# Swapping residues in an antibody against a DUF4259 protein

The target is a DUF4259 domain-containing protein from Bacillales, possibly a single domain of it: MGSWGKASLESDEGLDVLEALIKYVVDRESVKLKDLITHYRELGLLSEDPEEEDYLYDNTAIALAEIVCAYIENGKTKYEELSGLKEIVWETEELLELKQLVQQVLDNKGGERELYELREDDSDWMKHMENVIRILSKRI

The starting binder is an antibody Fv: VH: QVQLVQSGAEVKKPGASVKVSCKAFGYGANIGTIHWVRQAPGQGLEWVGWIIMIPGIRRYAQKFQGRVTMTRDTSISTAYMELSRLRSDDTAVYYCARSEFDHRNIMDSWGQGTMVTVSS VL: DIQMTQSPSSVSASVGDRVTIACQASQYINKKLNWYQQRPGKAPQLLIYKASNLHSGVPSRFSGSGSGTDFTLTINSLQPEDFATYYCQQGKREPLTFGGGTKLEIK

Numbering runs sequentially along each chain. The target site includes acidic loops around E48 to D54 and E112, helical glutamates E13 and E117, and hydrophobic L43, L45, L56 and Y57. All structures and binding effects here are computed predictions, with no experimental measurements behind them.

## Round 1: heavy-chain D to G at position 102

Heavy-chain D102 rests against target S47 and hydrogen-bonds to the backbone of E48. What happens without its side chain?

Result: Predicted affinity decreases, and the swap is dropped. No reliable pose emerges, but glycine may loosen the loop.

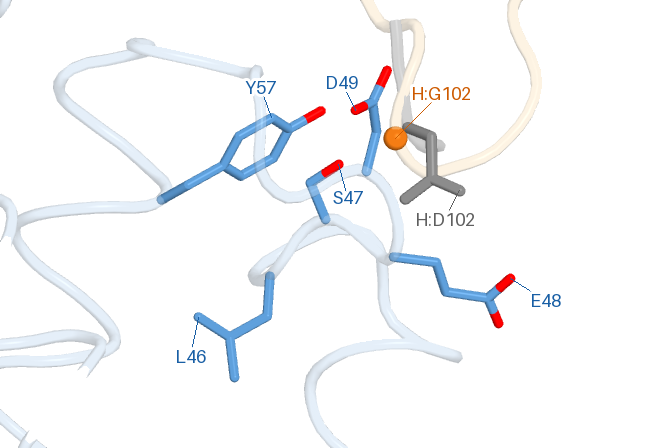
Heavy-chain D to G at position 102, old side chain gray and new residue orange, with target L46, S47, E48, D49 and Y57 in blue. Each close-up shows one of several predicted models, with close polar atoms joined by dashes; a bond that most other predictions lack is treated as absent in the text.

## Round 2: heavy-chain H to Q at position 103

Heavy-chain H103 hydrogen-bonds to target E52. How does glutamine compare?

Result: Predicted affinity is lower, so histidine stays. The pose is uncertain; since glutamine can also hydrogen-bond, the ring's shape may matter.

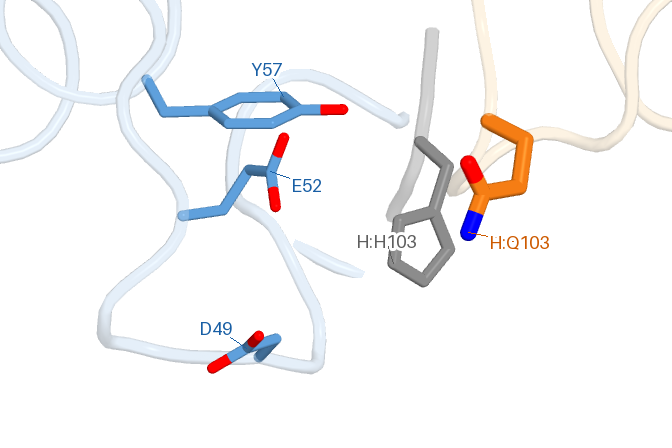
Heavy-chain H to Q at position 103, with target D49, E52 and Y57.

## Round 3: heavy-chain I to K at position 31

Heavy-chain I31, in CDR-H1, makes no lasting target contact. What does lysine do here?

Result: Predicted affinity increases, making this the best design so far. Lysine makes no lasting contact either, so contacts do not explain the gain. Long-range attraction to the acidic target is one possibility.

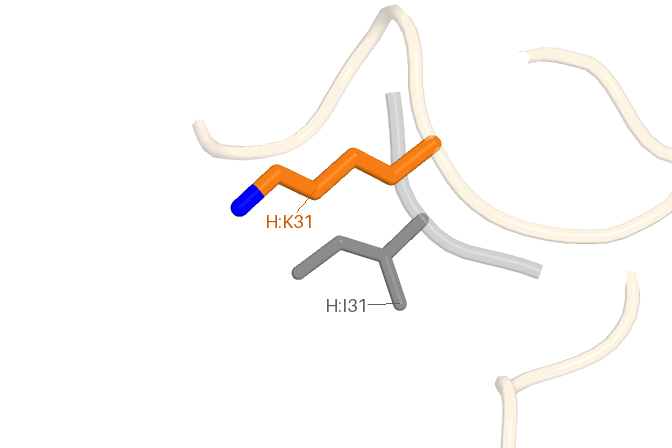
Heavy-chain I to K at position 31, with no target residue near enough to draw.

## Round 4: heavy-chain I to V at position 57 and R to I at position 104

Heavy-chain I57 touches target D16 and L45. Heavy-chain R104 salt-bridges target D54, hydrogen-bonds to G44's backbone and lies against L56 and Y57. How do smaller, nonpolar replacements fare?

Result: Predicted affinity is far lower, with no dependable pose, and neither swap is kept. Losing arginine's charge is a plausible cause, though the effects cannot be separated.

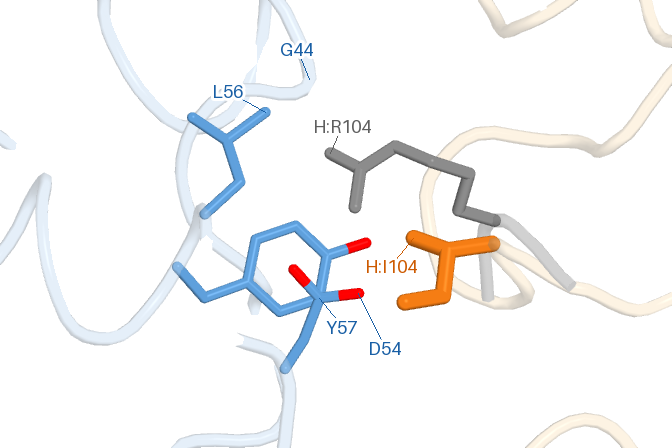
Heavy-chain R to I at position 104, overlaid on the earlier pose with target G44, D54, L56 and Y57.

## Round 5: heavy-chain P to W at position 55

Heavy-chain P55 grazes target L43 and L45. What does a large aromatic group change?

Result: The swap is computed to be unfavorable, and proline stays. Tryptophan contacts those leucines plus target E19, A20 and K23, and light-chain K92 gains a salt bridge to target E117. However, heavy-chain D102 loses hydrogen bonds to target S47 and E48, and light-chain K50 its bridge to target D49. The bulk may shift the whole binder.

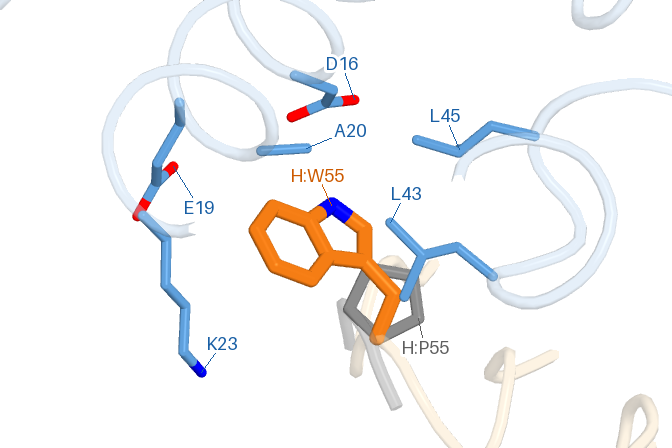
Heavy-chain P to W at position 55, with target E19, A20, K23, L43 and L45.

## Round 6: light-chain K to V at position 50

Light-chain K50 salt-bridges target D49 and E52. How does valine compare?

Result: Predicted affinity decreases sharply, so lysine remains. The pose is unresolved, but this acidic loop probably favors a positive partner.

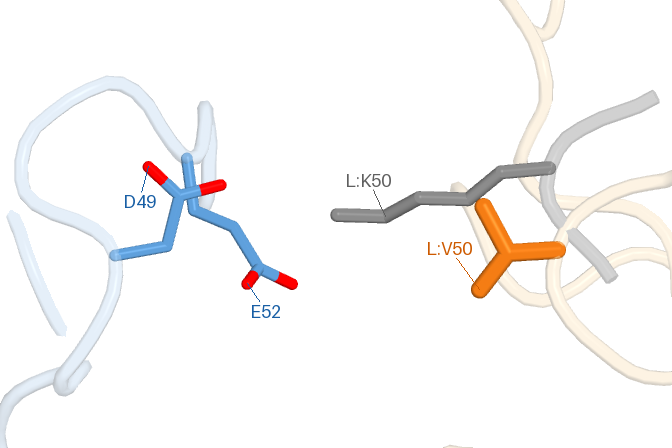
Light-chain K to V at position 50, with target D49 and E52.

## Round 7: heavy-chain I to R at position 57 and R to W at position 104

Heavy-chain I57 meets target D16 and L45, while heavy-chain R104 engages target G44, D54, L56 and Y57. What if the positive charge changes places?

Result: The pair is computed to be strongly unfavorable and is dropped, with no trustworthy pose. Tryptophan, like isoleucine, cannot salt-bridge target D54, though either swap could be responsible.

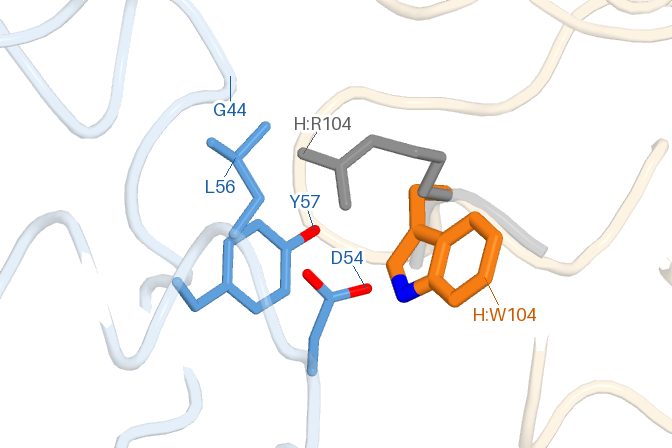
Heavy-chain R to W at position 104, overlaid on the earlier pose with target G44, D54, L56 and Y57.

## Round 8: heavy-chain R to H at position 59

Heavy-chain R59 forms a salt bridge with target E13. What happens with histidine?

Result: Predicted affinity is lower, and arginine stays. No clear pose emerges; histidine, shorter and mostly neutral, probably pairs less well with glutamate.

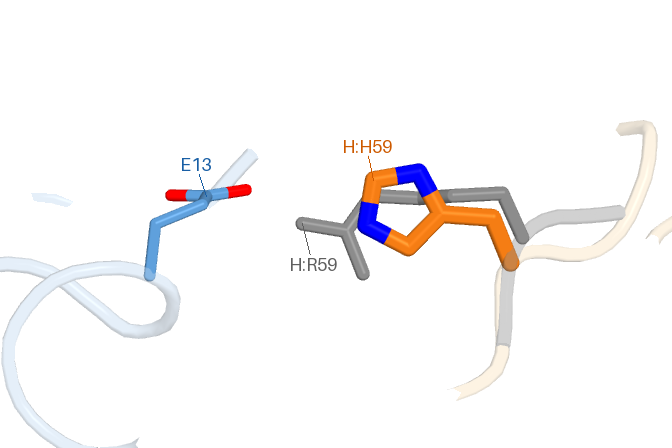
Heavy-chain R to H at position 59, with target E13.

## Round 9: heavy-chain F to P at position 101

Heavy-chain F101 hydrogen-bonds through its backbone to target Y57. How does proline affect this CDR-H3 loop?

Result: Predicted affinity is much higher, and the swap is carried forward. The backbone bond persists, and heavy-chain R104 adds its own to target Y57. Heavy-chain H103 moves its hydrogen bond from target E52 to D49 while resting against E52; light-chain K32 loses its bond to target E53's backbone. Proline may stiffen the loop in a suitable shape.

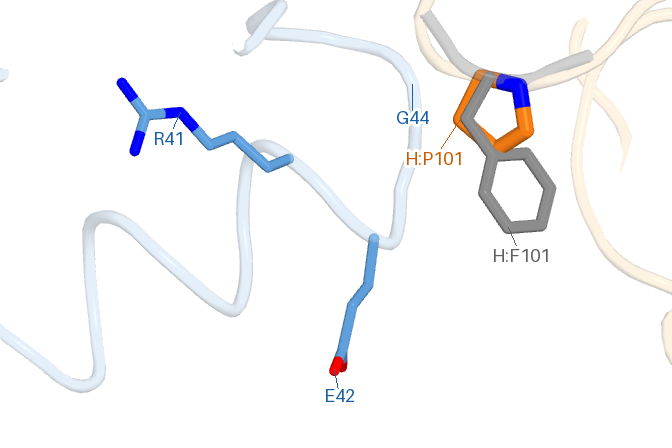
Heavy-chain F to P at position 101, with target R41, E42 and G44.

## Round 10: heavy-chain H to Q at position 103 and light-chain R to L at position 93

Heavy-chain H103 contacts target D49 and E52. Light-chain R93 salt-bridges target E117, touches E114 and hydrogen-bonds to E112's backbone. What follows from replacing both?

Result: Predicted affinity decreases greatly, the pose is uncertain, and both swaps are discarded. Glutamine was already unfavorable alone, and leucine's lack of charge may add to the cost.

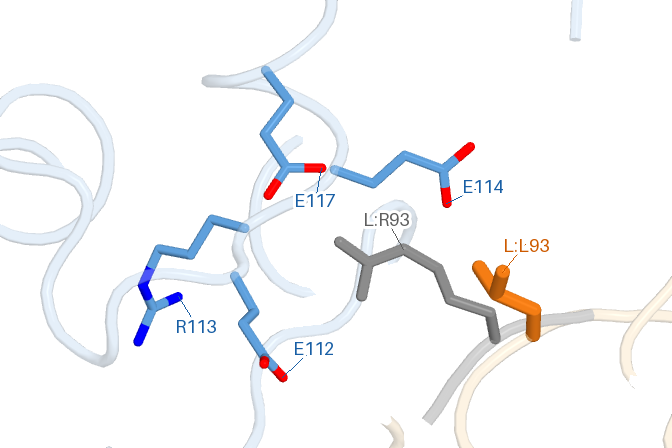
Light-chain R to L at position 93, with target E112, R113, E114 and E117.

## Round 11: heavy-chain I to V at position 54 and light-chain K to N at position 31

Heavy-chain I54 sits against target L43; light-chain K31 has no consistent target partner. How do shorter side chains fare?

Result: Predicted affinity increases greatly, and both swaps join the best design so far. Valine still meets target L43, and asparagine brushes target E51. Light-chain Y28 gains contacts with target G110 and G111, and light-chain N30 hydrogen-bonds to target E53, although light-chain K92 loses its bridge to target E112. CDR-L1 may settle more closely, but neither swap can be credited alone.

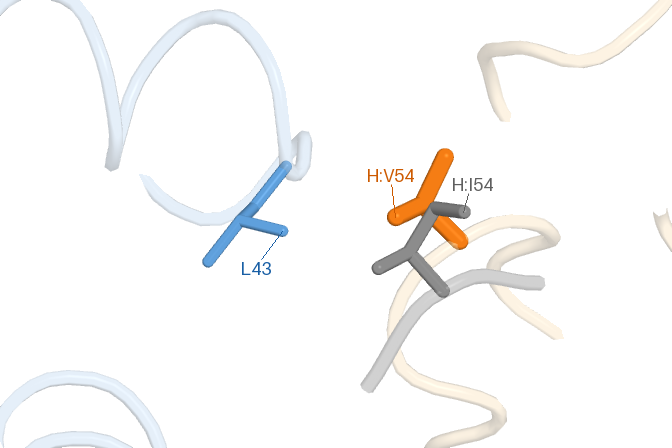
Heavy-chain I to V at position 54, with target L43.

## Round 12: light-chain Y to D at position 28

Light-chain Y28 hydrogen-bonds to target G110's backbone and lies along G111 and E112. What does aspartate change?

Result: Predicted affinity is lower, so tyrosine stays. Aspartate touches only target E112, where like charges probably repel, and light-chain K32 loses its packing against target E53.

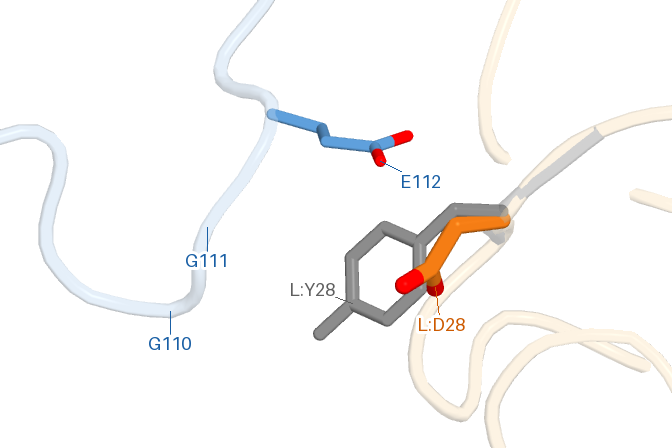
Light-chain Y to D at position 28, with target G110, G111 and E112.

## Round 13: heavy-chain V to R at position 54

Heavy-chain V54 touches target L43. How does a long, charged side chain compare?

Result: The swap is computed to be unfavorable and is dropped. Arginine still touches the leucine, and polar contacts form elsewhere, but light-chain Y28 and N30 lose their round 11 gains. Extra bulk may tilt the binder.

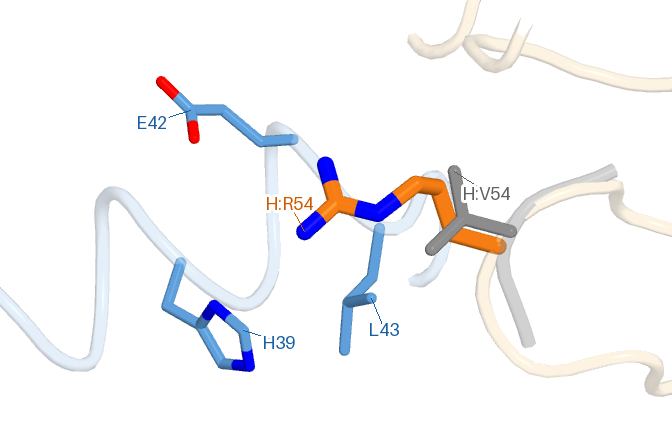
Heavy-chain V to R at position 54, with target H39, E42 and L43.

## Round 14: heavy-chain R to Y at position 59 and light-chain R to K at position 93

Heavy-chain R59 salt-bridges target E13, and light-chain R93 bridges target E117. What do tyrosine and lysine make of these positions?

Result: Predicted affinity is far lower, so the arginines remain. Tyrosine only skims target Y55, and lysine keeps just the contact with target E114. Light-chain E94 also nears the like-charged target D54. New salt bridges elsewhere apparently cannot compensate, though each swap's share is unknown.

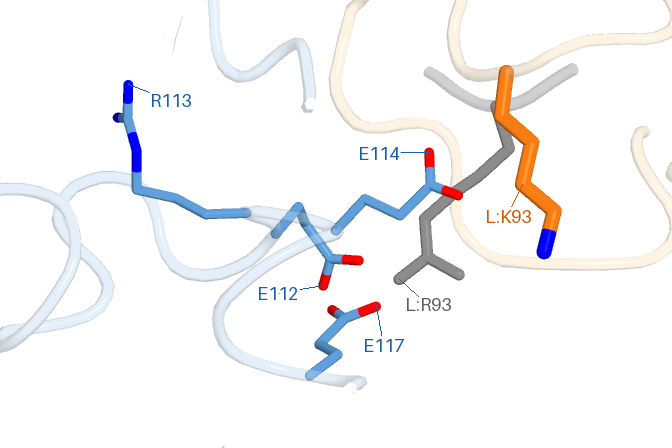
Light-chain R to K at position 93, with target E112, R113, E114 and E117.

## Round 15: light-chain Y to R at position 28

Light-chain Y28 contacts target G110, G111 and E112. What does a positive charge do here?

Result: Predicted affinity decreases, and tyrosine is retained. Arginine salt-bridges target E112 but gives up the glycine contacts. With either charge unfavorable, tyrosine's fit along the backbone seems to matter more.

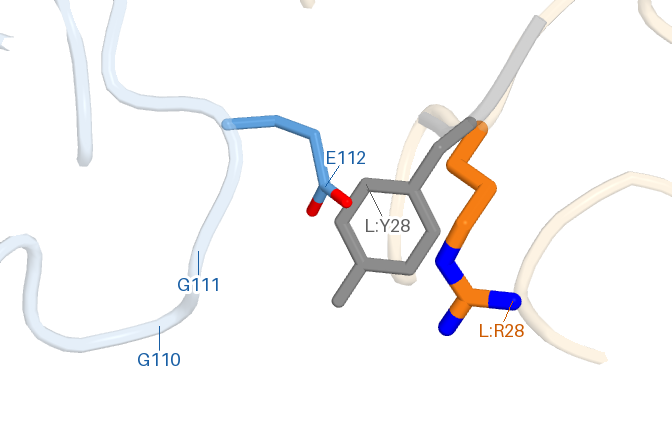
Light-chain Y to R at position 28, with target G110, G111 and E112.

## Round 16: heavy-chain D to Q at position 102

Heavy-chain D102 hydrogen-bonds with target S47, E48 and Y57, while sitting near E48's negative charge. How does neutral glutamine fare?

Result: The swap is computed to be strongly unfavorable, and aspartate stays. Glutamine bonds with target R41, S47 and E48 but not Y57, and heavy-chain H103 loses hold of target D49 and Y57. As glycine also fared worse, aspartate's particular geometry may organize the loop.

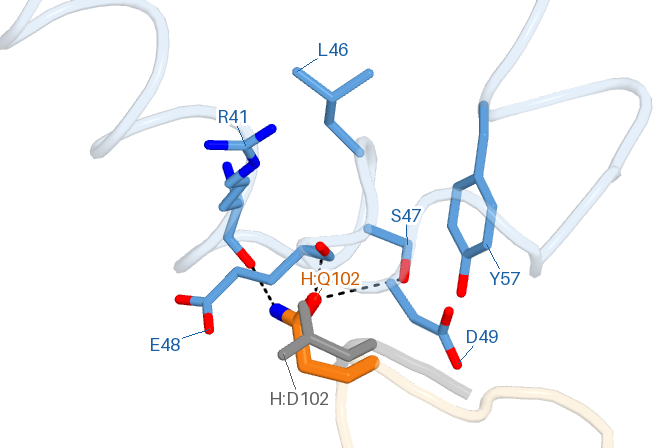
Heavy-chain D to Q at position 102, with target R41, S47, E48, D49 and Y57.

## Round 17: heavy-chain H to N at position 103

Heavy-chain H103 rests against target D49 and E52 and hydrogen-bonds to D49 and Y57. What happens with asparagine?

Result: Predicted affinity is much lower, and the swap is discarded. Asparagine only grazes target E52 and Y57, and heavy-chain D102 loses bonds to target E48 and Y57. Neither amide seems able to replace the ring.

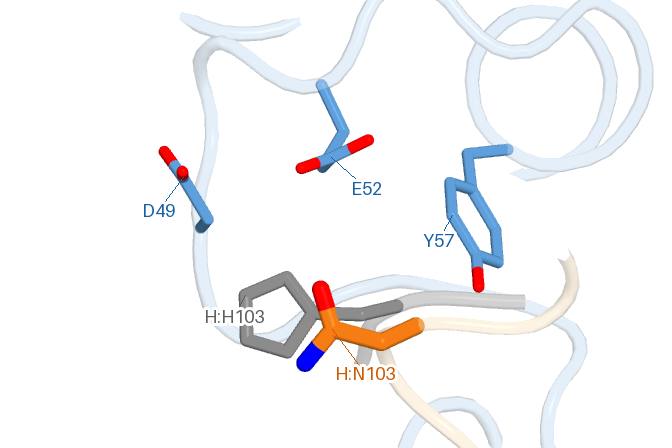
Heavy-chain H to N at position 103, with target D49, E52 and Y57.

## What this target wants from a binder

The best design overall carries heavy-chain K31, V54 and P101 and light-chain N31, with far higher predicted affinity than the start: VH: QVQLVQSGAEVKKPGASVKVSCKAFGYGANKGTIHWVRQAPGQGLEWVGWIIMVPGIRRYAQKFQGRVTMTRDTSISTAYMELSRLRSDDTAVYYCARSEPDHRNIMDSWGQGTMVTVSS VL: DIQMTQSPSSVSASVGDRVTIACQASQYINNKLNWYQQRPGKAPQLLIYKASNLHSGVPSRFSGSGSGTDFTLTINSLQPEDFATYYCQQGKREPLTFGGGTKLEIK

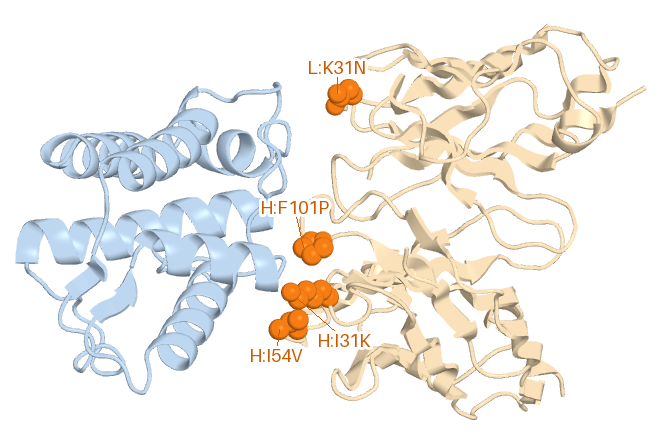
The final complex, target pale blue and binder pale orange, with side chains that differ from the start as orange spheres.

The predictions favor a CDR-H3 with proline, aspartate and histidine at heavy-chain positions 101 to 103, whose backbone bonds to target Y57. Around it, they favor positive side chains facing target acids: light-chain K50 at D49 and E51, heavy-chain R59 at E13 and, on evidence from paired swaps only, heavy-chain R104 at D54 and light-chain R93 at E117.

They also favor modest nonpolar residues at heavy-chain positions 54, 55 and 57 against target L43 and L45, tyrosine at light-chain position 28, and lysine at heavy-chain position 31. They disfavor added bulk beside target L43, amides at heavy-chain positions 102 and 103, and choosing by charge alone, since a new salt bridge may not repay the fit it displaces.